The target is a GNAT family N-acetyltransferase from Gammaproteobacteria.

Target sequence: MTTTVRNTQTAILNFENFEEELRYSIVEKASNRFIGAIGLIIRDKSVPFFEIGYWLRSSSVGKGYMTEAVQALEKYAFMELKANRIEIRAAEGNKSSRAVAERAGYKLEAMLVNERRLPSGELGNTVVYMKSGL

Starting minibinder sequence: MRYTPKEALQALENIRIFAEEVEELLDAGARGSPKGLSPRDIRFLRGVAKDFLRQAKMIEKQFSTEPNSEEILAKARALIARMKALIERLN

Folding the sequences together gives this model.
């Protein structure tokens, strides 16, 4: 593992309310440099079912960092939070975000037409990747 | 929790790196670049920015009464101002 996932200071406050999301920074172990952010969004507490969202610095893309972070966070969600379902959502055209989900073993479950705005302002499709608990 | 001076400087540098990257993405979006941020990115990064603002404030508070902390305090105060401005841009 070349990265570590570090809970942010406000995660305690968000966790106390744990109604929306938990957020973490991702740092490279060797340098402690910030490379991105990752979070768990609560979709339905009664399942429980979460979404993982992430953002990676452009200079850190293609190095496996985000796949490592996703796998660490899903392990926490499955093992400690007892998740039965985790989703990763990405813009249909966001190849690097989709590749992270696929490398982490998520299966493409659905495409949601016109479900988001792209950075251009145009409408775009969302792909939904899913992993179920055991 | 309590930071050592080394830990504080590293945390502040990571906040600076985050701010620089997100500012460039916002500037690119203002220029019409397709590399800008989506509304979903903006919502997520605004939350991260608020977390970092709190972290910078905690560091500033801890070191405000410590001797020989001028570098840490100057950096924390600059980042507090910078993060407040960034959060306004991420609305």
């Amino acid at each position: 593992m070349t990265t570590t996932v570090r809970n942010t200071q406000t995660a305690i406050l968000n966790f106390e309310n744990f109604e929306e999301e938990l957020r973490y920074s991702i740092v490279e172990k060797a340098s402690n440099r910030f490379i991105g952010a990752i979070g768990l969004i609560i979709r339905d507490k009664s399942v429980p079912f979460f979404e993982i969202g992430y953002w990676l610095r452009s200079s850190s893309v293609g190095k496996g960092y985000m796949t490592e972070a996703v796998q660490a966070l899903e392990k926490y969600a499955f093992m400690e939070l007892k998740a039965n379902r985790i989703e990763i959502r990405a813009a249909e055209g966001n190849k690097s975000s989709r590749a992270v989900a696929e490398r982490a073993g998520y299966k493409l479950e659905a495409m949601l037409v016109n479900e988001r705005r792209l950075p251009s302002g145009e409408l775009g499709n969302t792909v939904v990747y899913m992993k179920s608990g055991l | 929790m309590r930071y050592t001076p080394k830990e504080a400087l590293q945390a502040l540098e990571n906040i600076r790196i985050f701010a620089e990257e997100v500012e460039e993405l916002l500037d690119a979006g203002a220029r019409g670049s397709p590399k800008g941020l989506s509304p979903r990115d903006i919502r997520f990064l605004r939350g991260v920015a608020k977390d970092f603002l709190r972290q910078a404030k905690m560091i500033e508070k801890q070191f405000s009464t410590e001797p020989n902390s001028e570098e840490i305090l100057a950096k924390a105060r600059a980042l507090i101002a910078r993060m407040k401005a960034l959060i306004e841009r991420l609305n």

Every structure here is computed, as is every binding outcome drawn from it, and nothing is measured.

The first step makes V48→E and R54→K in the binder's second helix. V48 packs on target A37, while R54 only grazes target L13. This binder is predicted to be a far weaker hit than the starting design, which remains the current lead. It has no reliable pose, so there are no new contacts to read. Putting a carboxylate against a small nonpolar residue seems costlier than exchanging two basic side chains, though the step does not separate them.

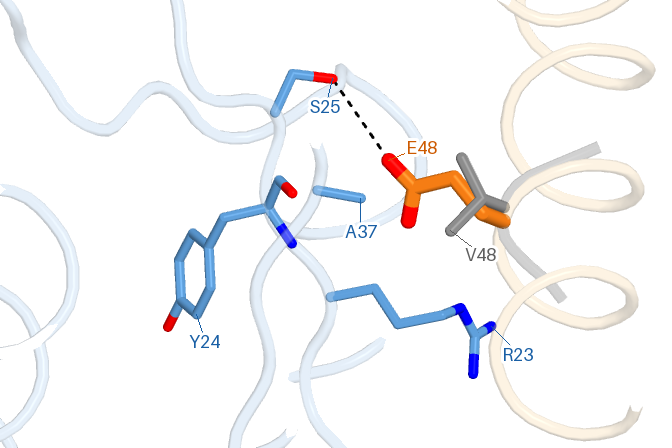
V48→E near target R23, S25 and A37, with the old side chain gray, the new one orange and target residues blue. The close-ups each come from a single predicted structure, whose polar contacts are dashed; the discussion ignores those that don't recur across predictions.

Next come G36→A, Q55→A, A81→K and L90→M. G36, in a binder loop, brushes target P119, and the other three make no lasting contact. According to the prediction, the binder is about as good at holding the target as before, so the lead stays. A36 still only brushes P119, and the rest remain off the interface, which probably explains the indifference.

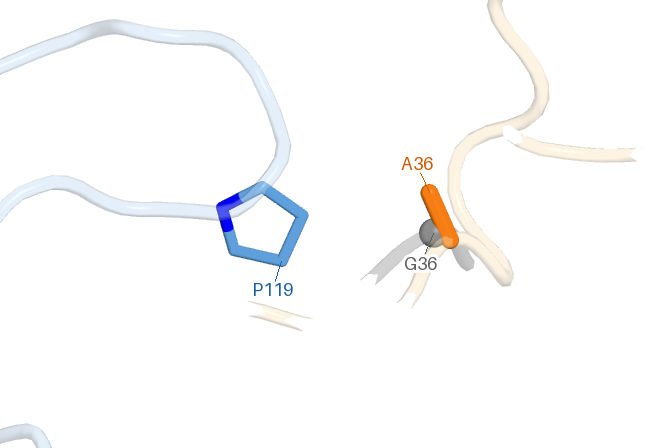
G36→A beside target P119.

Step three pairs D41→Q in helix 2 with L90→M in helix 3, where neither original residue steadily touches the target. In this model, the pair appears to leave the binder better at binding, and it becomes the current lead. Q41 lightly touches target W55. Binder D51 and F52 gain packing on target Q9 and T8 respectively, while binder F44 loses target Y54 and W55. Since L90→M was part of a neutral step, D41→Q is the likelier cause, perhaps by letting helix 2 settle differently.

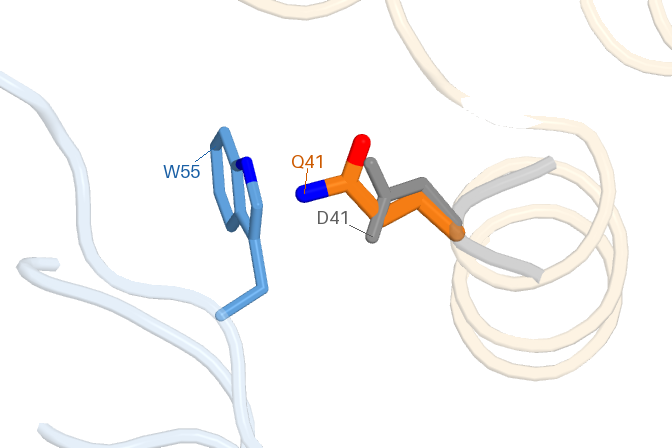
D41→Q beside target W55.

Step four makes E21→A, E24→G and L25→V in helix 1, plus R54→L. Binder E21 packs on target W55 and R57 and forms a salt bridge with the latter. L25 packs on W55, E24 is free, and R54 now grazes target T10. The prediction is an improvement on the current lead, and all four are carried forward. A21 keeps the packing without the salt bridge, V25 just reaches W55, and L54 packs on T10. Binder V22 and V48 gain packing on target W55 and R23 respectively, although some contacts near the binder's loop and G47's hydrogen bond to R23 disappear. Smaller side chains may let helix 1 sit more comfortably over the tryptophan, but the credit is shared.

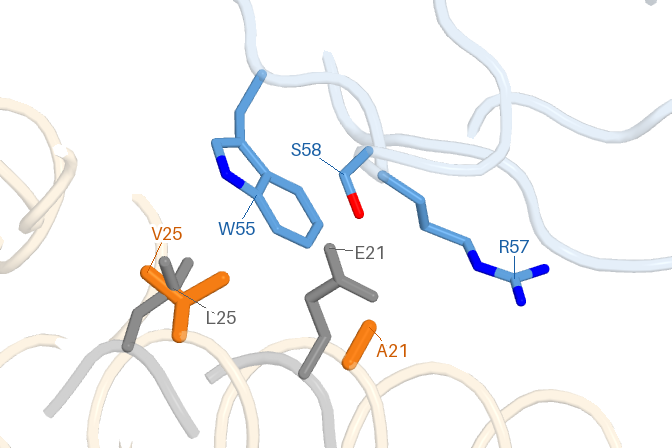
E21→A and L25→V near target W55, R57 and S58.

Then come E13→S, A21→R and V22→W, all in helix 1. Binder E13 forms a salt bridge with target R33, A21 lies against target W55 and R57, and V22 packs on W55. Versus the current lead, this variant is probably a much weaker binder, and it is dropped. The model cannot place it with confidence. Plausibly the two large side chains crowd W55, with the new arginine also facing R57 and the serine giving up a charge pair.

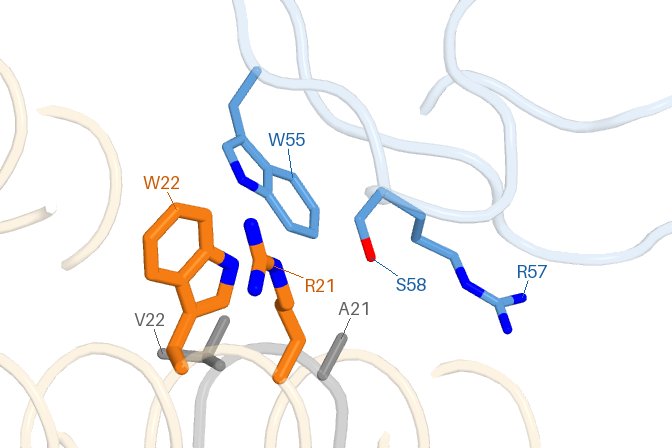
A21→R and V22→W near target W55, R57 and S58.

Step six changes helix 2 with R40→Q, F44→M and V48→M. R40 has no steady partner, F44 covers target R23, A37, I38 and G39 on the sheet, and V48 packs on R23. The result is a far weaker predicted hit, and the lead is unchanged. M44 keeps A37 and I38 and adds target Y54, but loses R23 and G39. M48 spreads over target R23, S25 and A37, and Q40 skims target I41, E51 and G53. Glycine leaves a flat patch on a sheet, which a rigid ring may cover better than a flexible methionine.

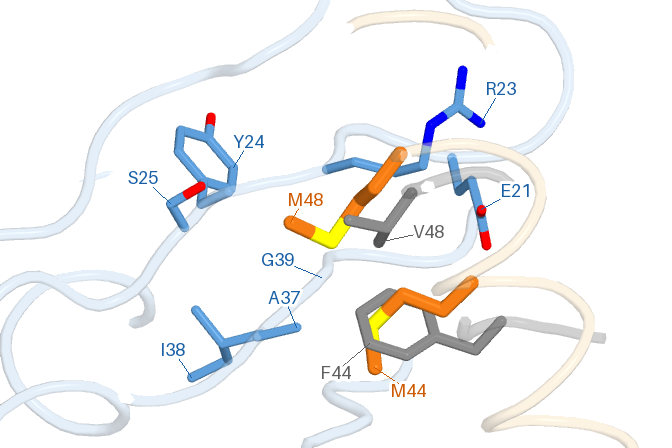
F44→M and V48→M near target R23, S25, A37, I38 and G39.

Step seven makes V25→D, G36→A and N91→Q. V25 only just reaches target W55, G36 brushes target P119, and the terminal N91 is off the interface. According to the prediction, the binder is now better at holding the target, and this becomes the current lead. D25 hydrogen-bonds to W55, presumably at the indole NH, A36 packs on P119, and binder G47 regains its backbone hydrogen bond to target R23. G36→A was in an earlier neutral step, so the aspartate is the more tempting explanation, but the alanine did not pack then and may contribute now.

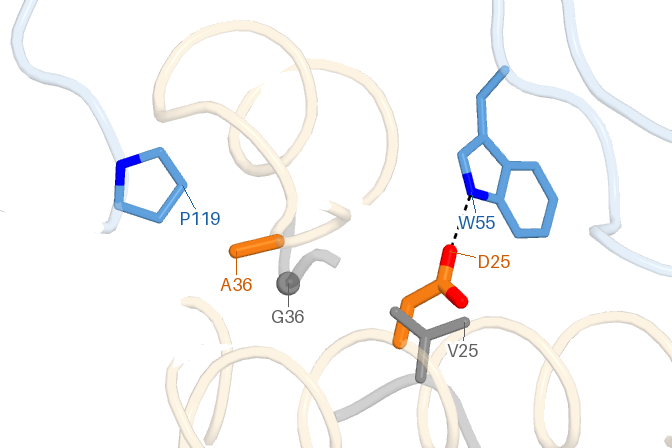
V25→D and G36→A with target W55 and P119.

Next are R40→Y and F52→L. Binder R40 grazes target E51, and F52 packs on target T8 and F34. In this model, the pair appears to leave the binder worse at binding, so neither is kept. Y40 makes only glancing contacts with target I41, E51 and G53, while L52 loses F34 and scarcely reaches T8. Binder R16 also ends up near the like charge of target R33. The lost aromatic packing is a likely cost.

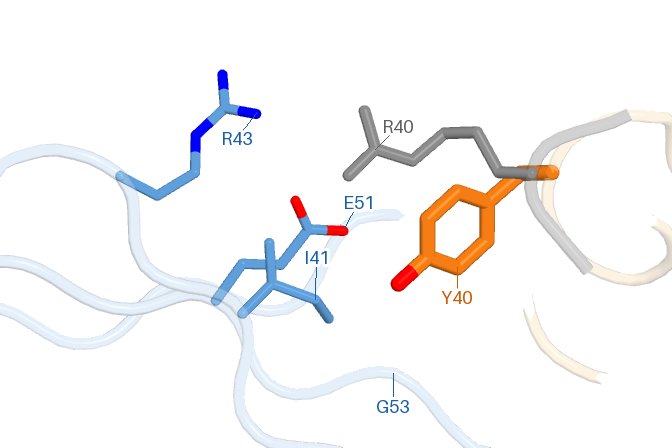
R40→Y near target I41, E51 and G53.

Step nine tries F52→V and L54→F. F52 spans target T8 and F34, and L54 rests on target T10. The prediction is a large regression from the current lead, which stays in place. No dependable pose emerges. Valine is probably too short to reach F34, and a ring at binder position 54 may be too bulky against the target loop.

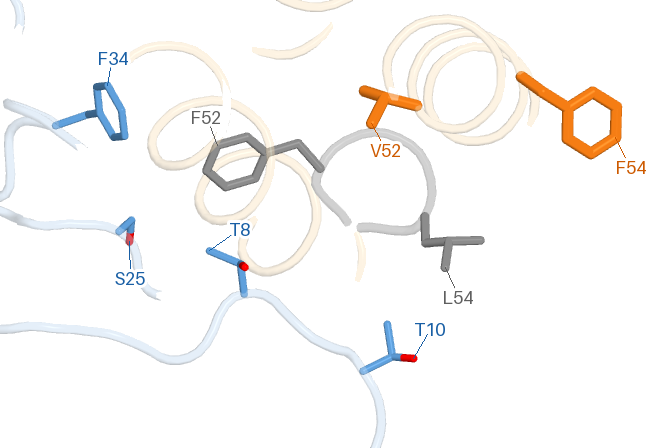
F52→V and L54→F near target T8, T10 and F34, with the variant laid onto the earlier design's pose.

Step ten makes F44→L, V48→A and F52→Y along one face of helix 2. F44 lies on target R23 and A37 through G39, V48 on R23, and F52 on target T8 and F34. Versus the current lead, this variant is probably far weaker, and it is set aside. L44 trades G39 for target Y54, A48 nearly loses R23, and Y52 keeps both partners. Thinner packing at binder positions 44 and 48 is the visible change, though the added hydroxyl could also cost something.

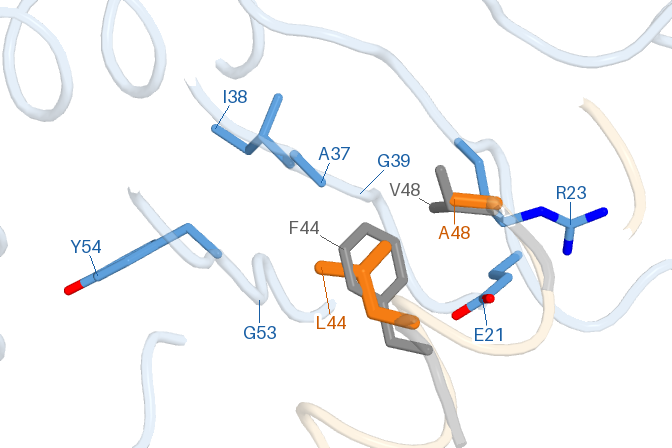
F44→L and V48→A near target R23, A37, I38, G39 and Y54.

Helix 1 then receives I17→M, F18→M and A21→V. I17 packs on target R33, F34 and R57, F18 on F34, and A21 on target W55. This binder is expected to be a much weaker hit than the lead and is not retained. M17 loses R57, M18 still meets F34, V21 touches both W55 and R57, and binder N14 loses its packing on R33. These modest changes do not fully explain so large a fall, although flexible methionines may fit F34 less snugly.

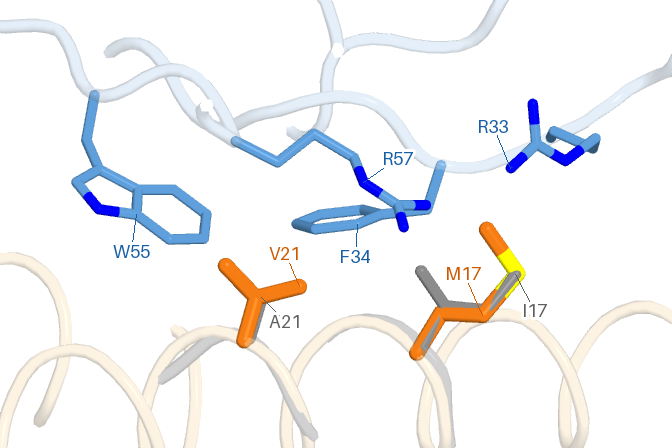
I17→M and A21→V near target R33, F34, W55 and R57.

Step twelve makes F44→H, L45→V and G47→A. F44 occupies its patch on the target sheet, L45 packs on target W55, and the G47 backbone hydrogen-bonds to target R23. According to the prediction, the binder becomes far worse at holding the target, so the lead stands. H44 hydrogen-bonds to target E21 but retains packing only on target I38. V45 still meets W55, and A47 packs on R23 without the hydrogen bond. One new polar contact seems a poor exchange for broad nonpolar coverage.

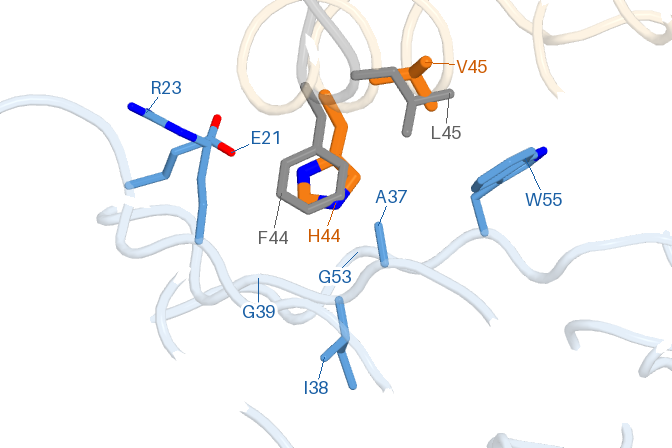
F44→H and L45→V near target E21, R23, I38 and W55.

Step thirteen combines F18→L, D25→E, A36→V and F44→Y. The original residues meet, in order, target F34, W55, P119 and the patch around G39. In this model, the set appears to leave the binder much worse at binding, and it is discarded. The pose is too uncertain to give contacts. With four interface positions disturbed, including a smaller side chain on F34 and a longer acid at W55, no single cause can be assigned.

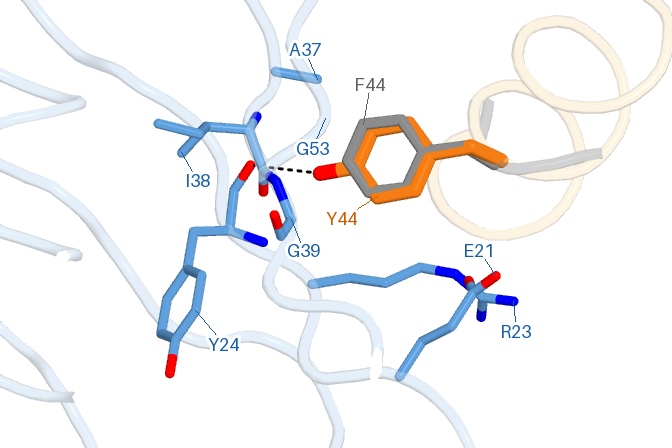
F44→Y near target R23, A37, I38 and G39.

Next come A36→Y and L37→V in the binder's loop, with G47→P in helix 2. A36 packs on target P119, L37 brushes target W55, and G47 hydrogen-bonds to target R23. The model gives a large regression, and the lead is kept. Y36 finds no steady partner, V37 grazes P119, and P47 packs on R23 with no hydrogen bond. Binder F44 shifts off R23 and onto target G53 and Y54. Proline lacks an amide hydrogen and may distort this helix, while tyrosine seems a poor fit where alanine sat.

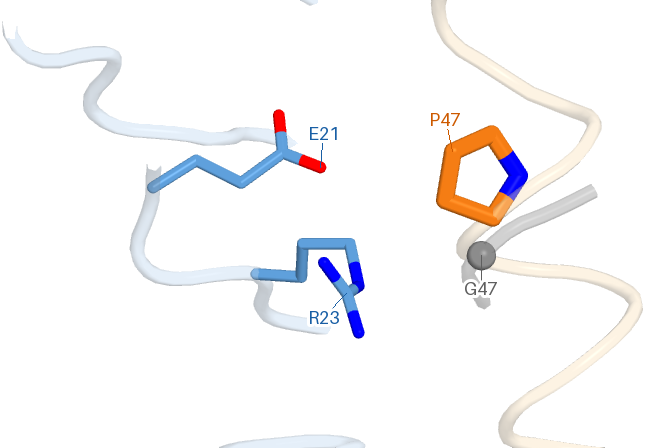
G47→P near target E21 and R23.

Step fifteen pairs Q10→R with F44→Y. Binder Q10 packs on target N32 and hydrogen-bonds to its backbone, and F44 covers the patch around target G39. Versus the current lead, this variant is probably a far weaker binder, and it is rejected. It cannot be placed reliably. F44→Y has now appeared in two such variants, suggesting little room for a hydroxyl, though arginine could also spoil the contact with N32.

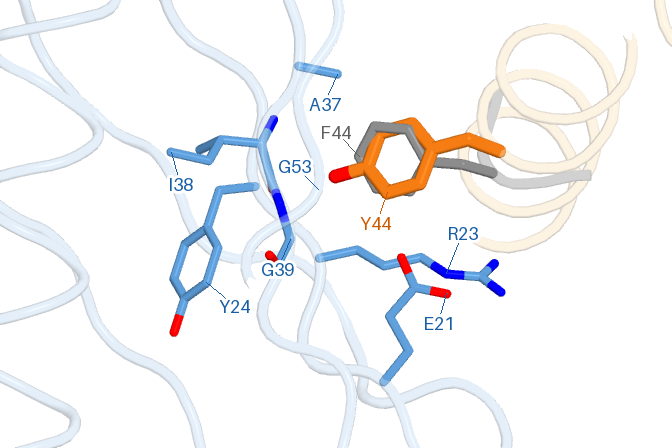
F44→Y near target E21, R23, A37 and G39.

Step sixteen makes Q10→I, V22→I, D25→Y and F44→G. Q10 hydrogen-bonds to the backbone of target N32, V22 and D25 meet target W55, and F44 lies on the sheet. The predicted hit is much weaker than the lead, and nothing is carried forward. I10 loses the hydrogen bond, I22 keeps W55, and Y25 packs on W55 while hydrogen-bonding to the backbone of target S58. G44 scarcely touches target R23, and binder A36 leaves target P119. The tyrosine's contacts probably cannot make up for an emptied patch and a lost anchor.

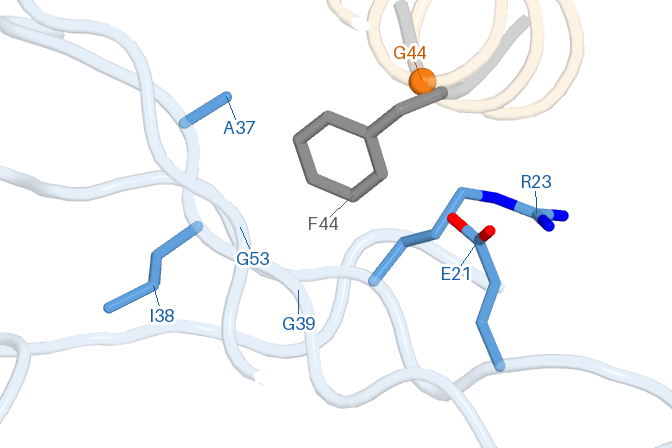
F44→G near target R23, A37, I38 and G39.

Then come N14→M and R43→N. Binder N14 hydrogen-bonds to the backbone of target N32 and F34 and packs on R33 and F34, while binder R43 forms a salt bridge with target E21. According to the prediction, the binder is far worse at holding the target, so the lead remains. There is no trustworthy pose. Methionine cannot replace an amide's hydrogen bonds to a strand, nor asparagine a charge pair, and either loss could matter.

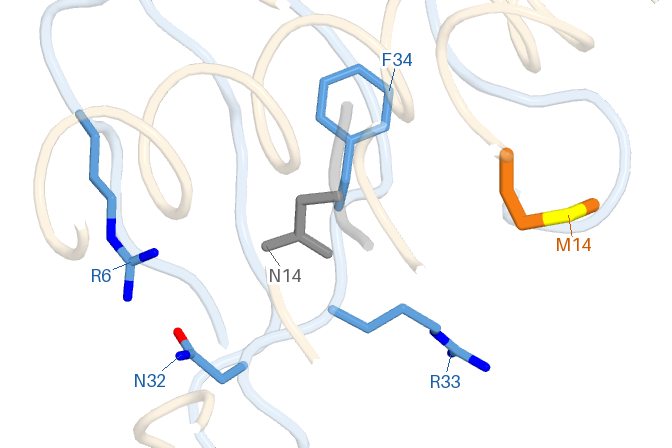
N14→M near target N32, R33 and F34, with the variant laid onto the earlier design's pose.

Step eighteen makes Q10→N, F18→W, F52→M and M58→E. Q10 holds the backbone of target N32, both phenylalanines pack on target F34, and M58 rests on target T10. In this model, the set appears to leave the binder much worse at binding, and it is dropped. Again no pose is convincing. Shortening the amide, reshaping both partners of F34 and charging a packing position are all plausible causes.

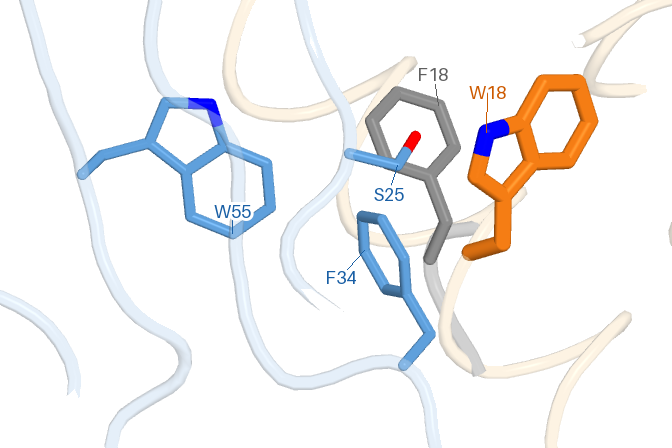
F18→W near target S25, F34 and W55.

The best design overall is the one from step seven, carrying E21→A, E24→G, L25→D, G36→A, D41→Q, R54→L, L90→M and N91→Q. It is predicted to bind far better than the start, with a confidently modelled interface.

Final minibinder sequence: MRYTPKEALQALENIRIFAEAVEGDLDAGARGSPKALSPRQIRFLRGVAKDFLLQAKMIEKQFSTEPNSEEILAKARALIARMKALIERMQ

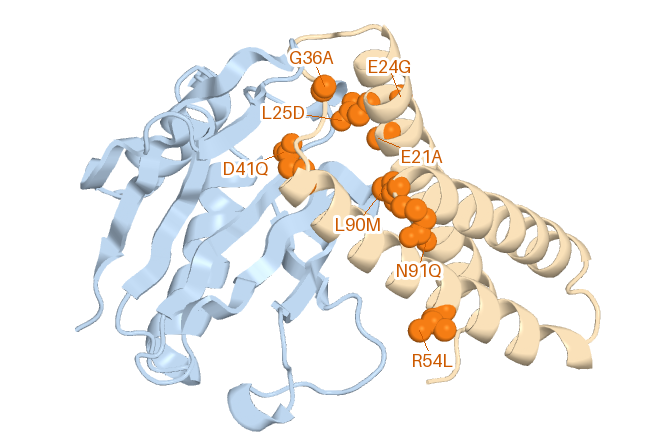
The final complex, with the target pale blue, the binder pale orange and side chains that differ from the start as orange spheres.

The predictions favor two helices laid across the target's sheet, although every step changed several residues, so the preferences are inferences. Binder position 44 seems to want phenylalanine over target R23, A37, I38 and G39, since every variant replacing it fared far worse. Target F34 is best served by binder I17, F18 and F52. Around target W55, the models favor compact nonpolar residues at binder positions 21 and 22, leucine at 45 and a hydrogen-bonding aspartate at 25. At the margins, binder A36 suits target P119, and L54 and M58 suit target T10.

The favored polar anchors are the amides of binder Q10 and N14 on the target backbone at N32 and F34, and the salt bridges from binder R43 to target E21 and from binder D51 to target R23. Binder G47 and V48 also engage R23. The predictions argue against replacing the three interface phenylalanines, adding bulk at binder positions 21 and 22, putting charge at 48 or proline at 47, and trading the backbone-binding amides for nonpolar side chains.